The target is a sulfurtransferase from Gammaproteobacteria, or possibly one domain of it: MTADIAFDAYGFLTDPEAWNEEVAQAIAEKLGLGRLTEDHWNIIGYVREHYLKTGAIHPPEEICHRFHLDKRCIWQLFKGPLELWKVAGLPYPGAEAYTYMADMEPPA

The starting design is a 68-residue minibinder: SEKVKEAEELLEKLLEALEKKEEGKVDPQEVNDAFFKAFRYIKKNLKPDDKREYEKKAMKLYQELINQ

Structure prediction before any mutation:
Amino acid sequence: MTADIAFDAYGFLTDPEAWNEEVAQAIAEKLGLGRLTEDHWNIIGYVREHYLKTGAIHPPEEICHRFHLDKRCIWQLFKGPLELWKVAGLPYPGAEAYTYMADMEPPA
Amino acid sequence: SEKVKEAEELLEKLLEALEKKEEGKVDPQEVNDAFFKAFRYIKKNLKPDDKREYEKKAMKLYQELINQ
Repeated sequence: MTADIAFDAYGFLTDPEAWNEEVAQAIAEKLGLGRLTEDHWNIIGYVREHYLKTGAIHPPEEICHRFHLDKRCIWQLFKGPLELWKVAGLPYPGAEAYTYMADMEPPA
Repeated sequence: SEKVKEAEELLEKLLEALEKKEEGKVDPQEVNDAFFKAFRYIKKNLKPDDKREYEKKAMKLYQELINQ
């Protein structure tokens, strides 16, 4: 099981089926997020389920509103959209989505 | 303007990707690529009023993927 956990050069999990909550917590610790809270897990679960089911990548603004959280919740909880994607154990999202996530600034 | 025309062309490509995905001809990732290419161009290149208009158009089209 642990031998199947591999990250690409960008730090994304290559096999989303290798993900579990222990892997997510380990990634979060490496990113400096500390212990993941209920709000973290709710967002992580939604992002994983939605992407694996639909293939769609939600813009961060759409995620926070759904959970009745501050519009900056992705930065407050995960430090940014890329970090959320990594903790969620999802694969490299493609060059266009990666650049969007990397360049995105929190809403004012 | 030339930038608005480019944004419109990118949204046409997004619509084409959605139609192909609905027909089973492409994976959802093709739609993602088209969406984020359009969305990033709009955010970086259009004036504020046009930016808001074209962001809304892009999101409306992308919502079709989410709803599929």

The site combines a target loop, running through Gly55, Ala56, Ile57 and Pro59, with a target helix carrying Glu96, Ala97, Thr99 and Tyr100. The binder's second helix spans both, while its third lies mainly along the loop. All structures and binding effects here are computed rather than measured, so they may be mistaken.

Swaps always refer to binder residues, and each mutant is compared with the working design, the best one so far.

## Mutant 1: Tyr62Phe

Tyr62Phe appears to have no effect on predicted binding. On the third helix, the tyrosine packs against target Ala56 and hydrogen-bonds to the Ile57 backbone. Phenylalanine gives up that bond but touches Ala56, Ile57 and Pro59, while binder Asn32 picks up a bond to the same backbone. The changes may cancel, and the starting design stays.

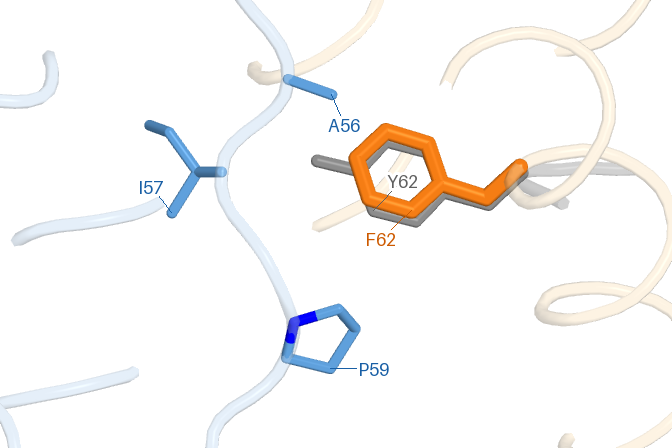
Tyr62Phe beside target Ala56, Ile57 and Pro59, with the old side chain gray, the new one orange and the target blue. The close-ups each come from a single predicted structure, whose polar contacts are dashed; a bond that most other predictions lack is treated as absent in the text.

## Mutant 2: Leu65Glu

The predicted consequence of Leu65Glu is preserved binding. Near the end of the third helix, leucine rests on target Ala56, whereas glutamate only grazes Thr54 and Ala56. That small nonpolar contact seems dispensable, but leucine stays.

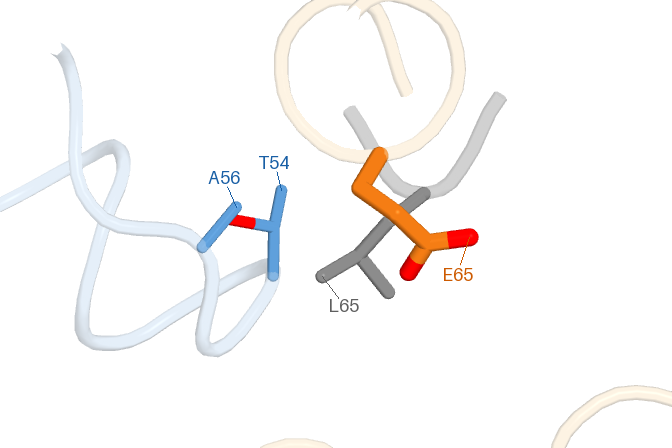
Leu65Glu near target Thr54 and Ala56.

## Mutant 3: Arg40Gln

Following Arg40Gln, the binder is expected to bind more weakly. This second-helix arginine forms a salt bridge with target Glu96 and lies against Thr99 and Tyr100. Shorter, neutral glutamine keeps only Tyr100, and binder Lys43 and Ile66 lose contacts too. Both charge and reach probably matter, and arginine stays.

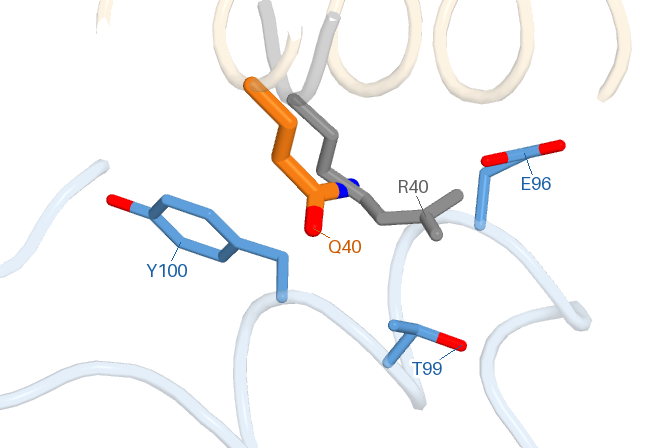
Arg40Gln with target Glu96, Thr99 and Tyr100.

## Mutant 4: Pro28Ala + Phe36His

With Pro28Ala + Phe36His, predicted affinity drops sharply. On the second helix, Pro28 touches target Gly55, and Phe36 nestles among Ile57, Glu96, Ala97 and Tyr100. The mutant has no reliable bound position and is dropped. A polar histidine may suit that largely nonpolar niche poorly, though either swap could be responsible.

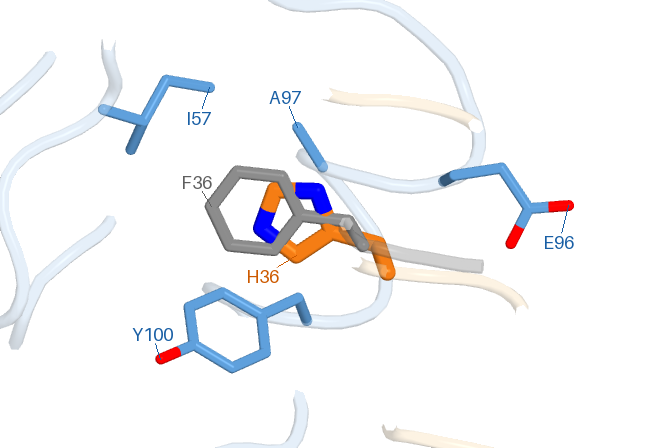
Phe36His amid target Ile57, Glu96, Ala97 and Tyr100.

## Mutant 5: Pro28Tyr + Phe36Leu

The short version for Pro28Tyr + Phe36Leu: likely much worse binding. Again, no convincing complex emerges. Leucine is nonpolar but lacks the broad ring of Phe36, and tyrosine adds bulk where proline meets target Gly55. The two effects can't be separated, and neither swap is kept.

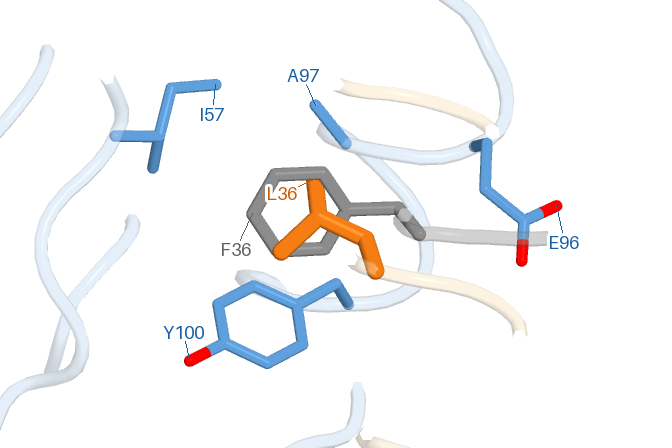
Phe36Leu with target Ile57, Glu96, Ala97 and Tyr100.

## Mutant 6: Phe39Asn + Arg40Glu

Phe39Asn + Arg40Glu appears to impair binding in the model. Both original residues lean on target Tyr100, and the mutant cannot be placed with confidence. Asparagine removes nonpolar surface, while glutamate puts a negative charge where arginine paired with target Glu96. Either could hurt, and the pair is set aside.

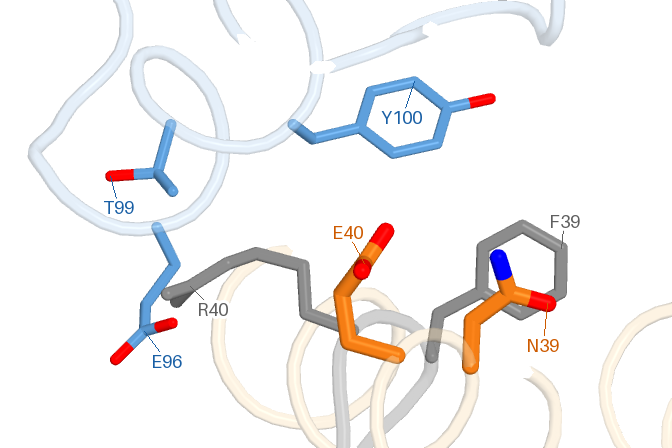
Phe39Asn + Arg40Glu near target Glu96, Thr99 and Tyr100.

## Mutant 7: Met59Lys

The computed consequence of Met59Lys is unchanged binding. On the third helix, methionine packs against target Pro59, whereas lysine forms a salt bridge with target Glu62. Trading nonpolar contact for a charge pair looks like an even exchange, so methionine remains.

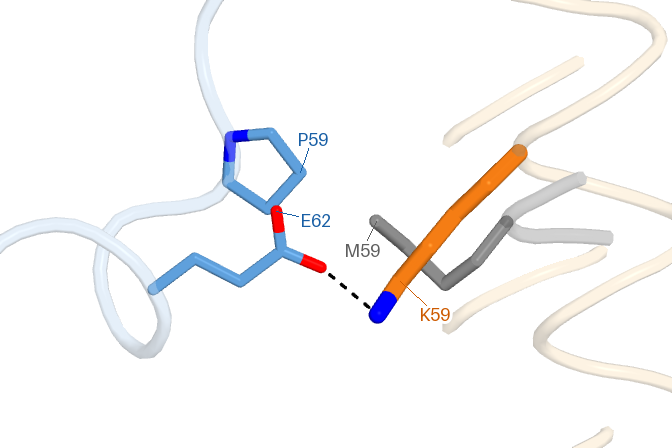
Met59Lys beside target Pro59 and Glu62.

## Mutant 8: Pro28Ala + Phe36Leu

Following Pro28Ala + Phe36Leu, modelled binding is far weaker. No dependable complex forms, even with a small residue facing target Gly55, so bulk at position 28 cannot be the whole story. Suspicion grows around the loss of Phe36, and the mutant is discarded.

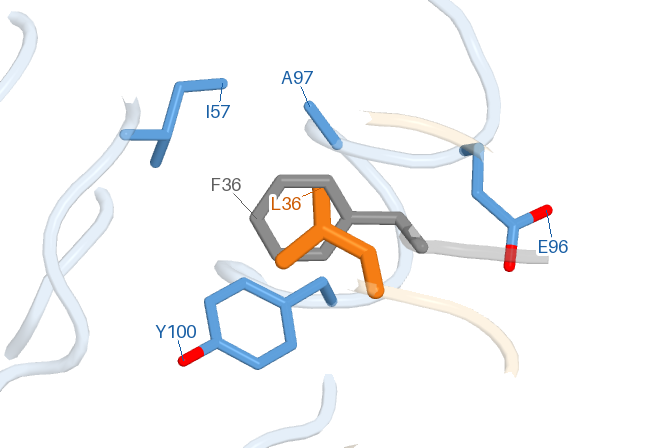
Phe36Leu among target Ile57, Glu96, Ala97 and Tyr100.

## Mutant 9: Pro28Ala

With Pro28Ala alone, predicted affinity stays put. Alanine touches target Gly55 just as proline does. This points to Phe36 as the main loss in mutants 4 and 8, and probably 5: its ring seems needed to bridge the target's loop and helix. The working design keeps proline.

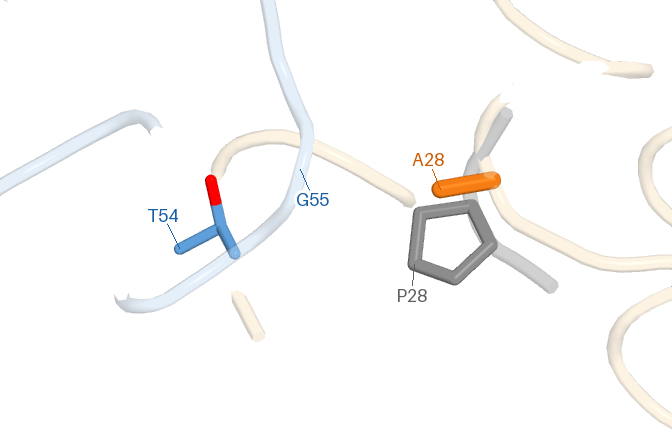
Pro28Ala next to target Thr54 and Gly55.

## Mutant 10: Phe39Met

The short version for Phe39Met: much better predicted binding. Both side chains pack against target Tyr100, and binder Met59 gains a contact with target Glu61. A flexible chain may let the surfaces settle together better than a rigid ring does, although the contacts hardly explain so large a gain. Met39 joins the working design.

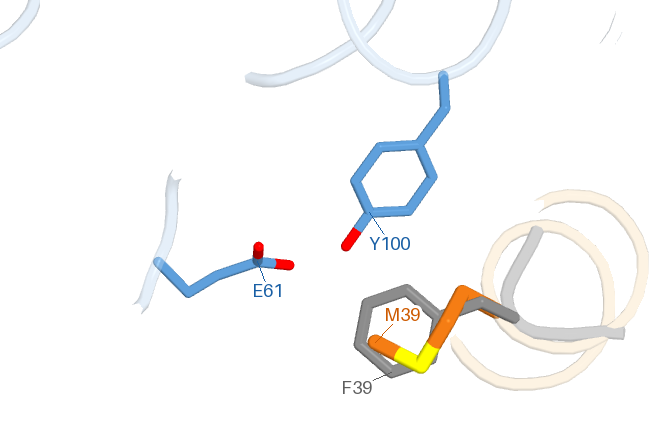
Phe39Met with target Glu61 and Tyr100.

## Mutant 11: Met59Leu + Leu65Phe

Met59Leu + Leu65Phe appears to leave predicted binding unchanged. Binder Leu59 keeps target Pro59 and Glu62 but loses Glu61. Phe65 reaches target Gly55 as well as Ala56, while binder Ile66 loses target His50. Both positions again seem tolerant, and neither swap carries forward.

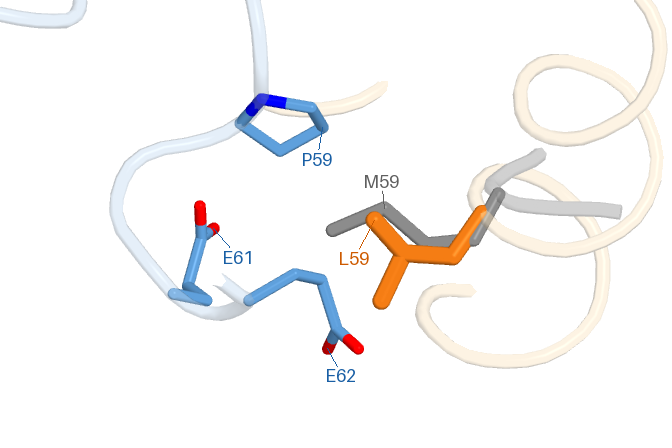
Met59Leu near target Pro59, Glu61 and Glu62.

## Mutant 12: Asn32Asp + Asp33Gly

The predicted consequence of Asn32Asp + Asp33Gly is greatly weakened binding. On the second helix, Asn32 hydrogen-bonds to the target's Gly55 backbone, whereas aspartate bonds to that of Ile57. Gly33 scarcely reaches target Glu96, which Asp33 packed against, and binder Arg40 loses its salt bridge. Charge against the loop or a glycine-loosened helix could be to blame, and both swaps are dropped.

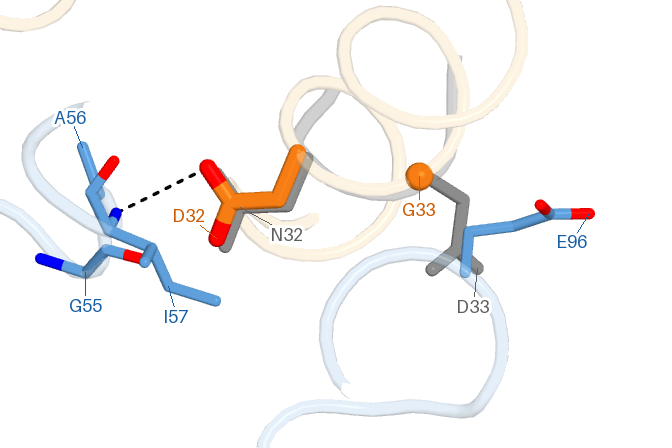
Asn32Asp + Asp33Gly with target Gly55, Ala56, Ile57 and Glu96.

## Mutant 13: Glu55Ala

Following Glu55Ala, the binder should bind about as strongly as before, according to the prediction. Neither side chain at this third-helix position makes lasting contact with the target, which probably explains the indifference. Glutamate stays.

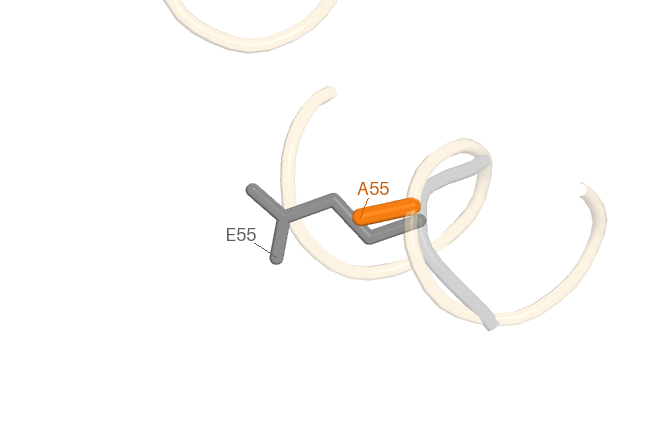
Glu55Ala, with no target residue close enough to draw.

## Mutant 14: Tyr62Phe

With Tyr62Phe, now alongside Met39, affinity is predicted to increase. Phenylalanine trades the bond to the target's Ile57 backbone for packing on Ala56 and Ile57, and keeps Pro59. Binder Asn32 again gains a bond to that backbone and touches Ala56. The contacts resemble those of mutant 1, so they don't show why Met39 changes the outcome. Phe62 is adopted, a reminder that a swap's value depends on its background.

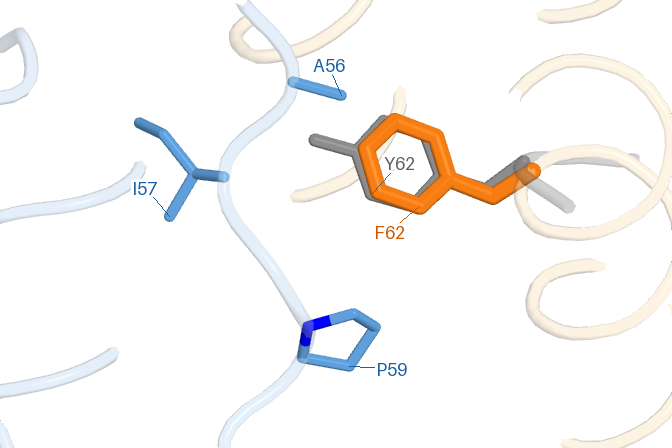
Tyr62Phe against target Ala56, Ile57 and Pro59.

## Mutant 15: Asp33Glu

The short version for Asp33Glu: likely no change in computed binding. Aspartate just brushes target Glu96. The longer glutamate packs against Gly94 and Glu96 and hydrogen-bonds to the Ala95 and Glu96 backbone, but also sits near Glu96's negative charge. Repulsion may offset the new bonds, and aspartate remains.

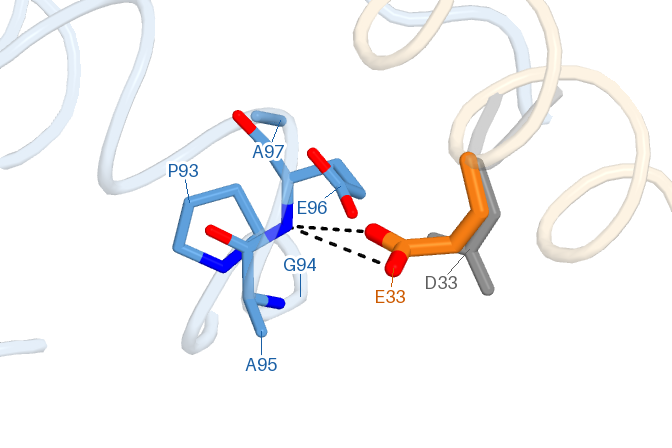
Asp33Glu beside target Gly94, Ala95 and Glu96.

## Mutant 16: Met39Tyr

Met39Tyr appears to impair modelled binding severely. Tyrosine still meets target Tyr100, and binder Asp33 even gains packing on Glu96, so lost contacts aren't the explanation. With phenylalanine also trailing methionine, a rigid ring probably fits this spot poorly. Met39 stays.

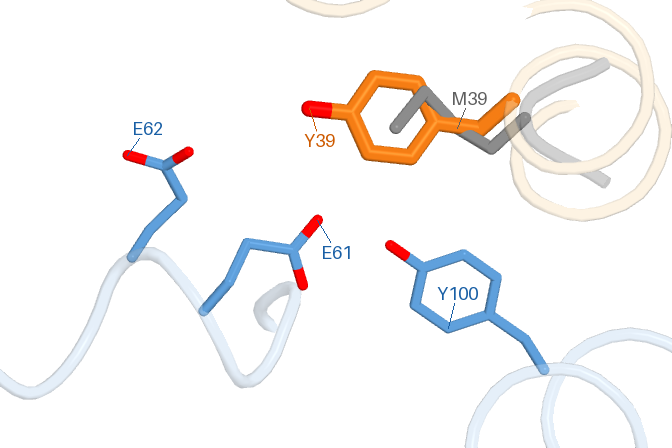
Met39Tyr with target Glu61, Glu62 and Tyr100.

## Mutant 17: Lys21Asn + Ile66Leu

The expected consequence of Lys21Asn + Ile66Leu is strengthened binding. On the first helix, Lys21 skims target Thr54, and asparagine makes no lasting contact. On the third, Ile66 touches target His50, whereas leucine lies against Ala56, His58 and Pro59. Broader loop packing is a plausible cause, but neither swap is tested alone. Both enter the working design.

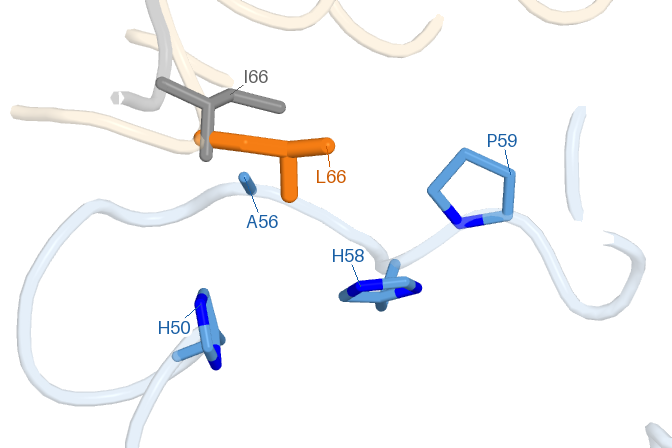
Ile66Leu near target His50, Ala56, His58 and Pro59.

## Mutant 18: Asn32Arg

Following Asn32Arg, predicted binding is far weaker. Asparagine tucks against target Ala56 and Ile57 and hydrogen-bonds to the Gly55 and Ile57 backbone. With arginine, no trustworthy complex emerges. A long, charged side chain probably cannot reproduce that close fit, so Asn32 stays.

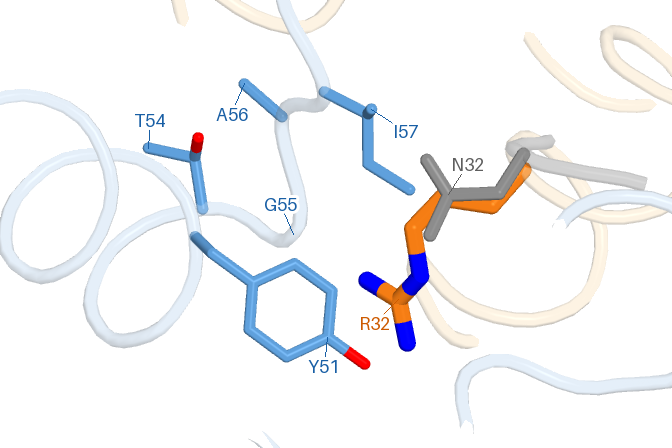
Asn32Arg by target Gly55, Ala56 and Ile57.

## The final design

The best design overall is mutant 17, carrying Lys21Asn + Phe39Met + Tyr62Phe + Ile66Leu: SEKVKEAEELLEKLLEALEKNEEGKVDPQEVNDAFFKAMRYIKKNLKPDDKREYEKKAMKLFQELLNQ

Its interface is modelled with confidence, and its predicted binding is far better than the starting design's.

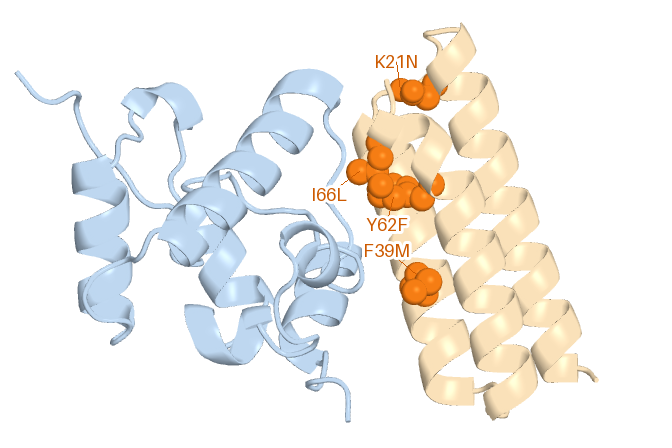
The final complex, with the target pale blue, the binder pale orange and the changed side chains as orange spheres.

## What this target wants

The predictions favor a second helix that grips both parts of the site. Phe36 supplies a nonpolar ring between target Ile57 and Tyr100, and Arg40 a long, positive partner for target Glu96. Small, neutral Asn32 bonds to the loop's backbone, and flexible Met39 suits the spot beside target Tyr100.

On the third helix, they favor nonpolar packing along the target loop from Ala56 to Pro59. That comes from Phe62, once Met39 is present, and from Leu66, which is tested only together with Asn21. Binder positions 28, 55, 59 and 65 tolerate some variation, as does Asp33Glu, without a predicted gain.

The changes to avoid, by these predictions, are histidine or leucine at 36, an aromatic ring at 39, loss of the positive charge at 40, arginine at 32, and the Asn32Asp + Asp33Gly pair.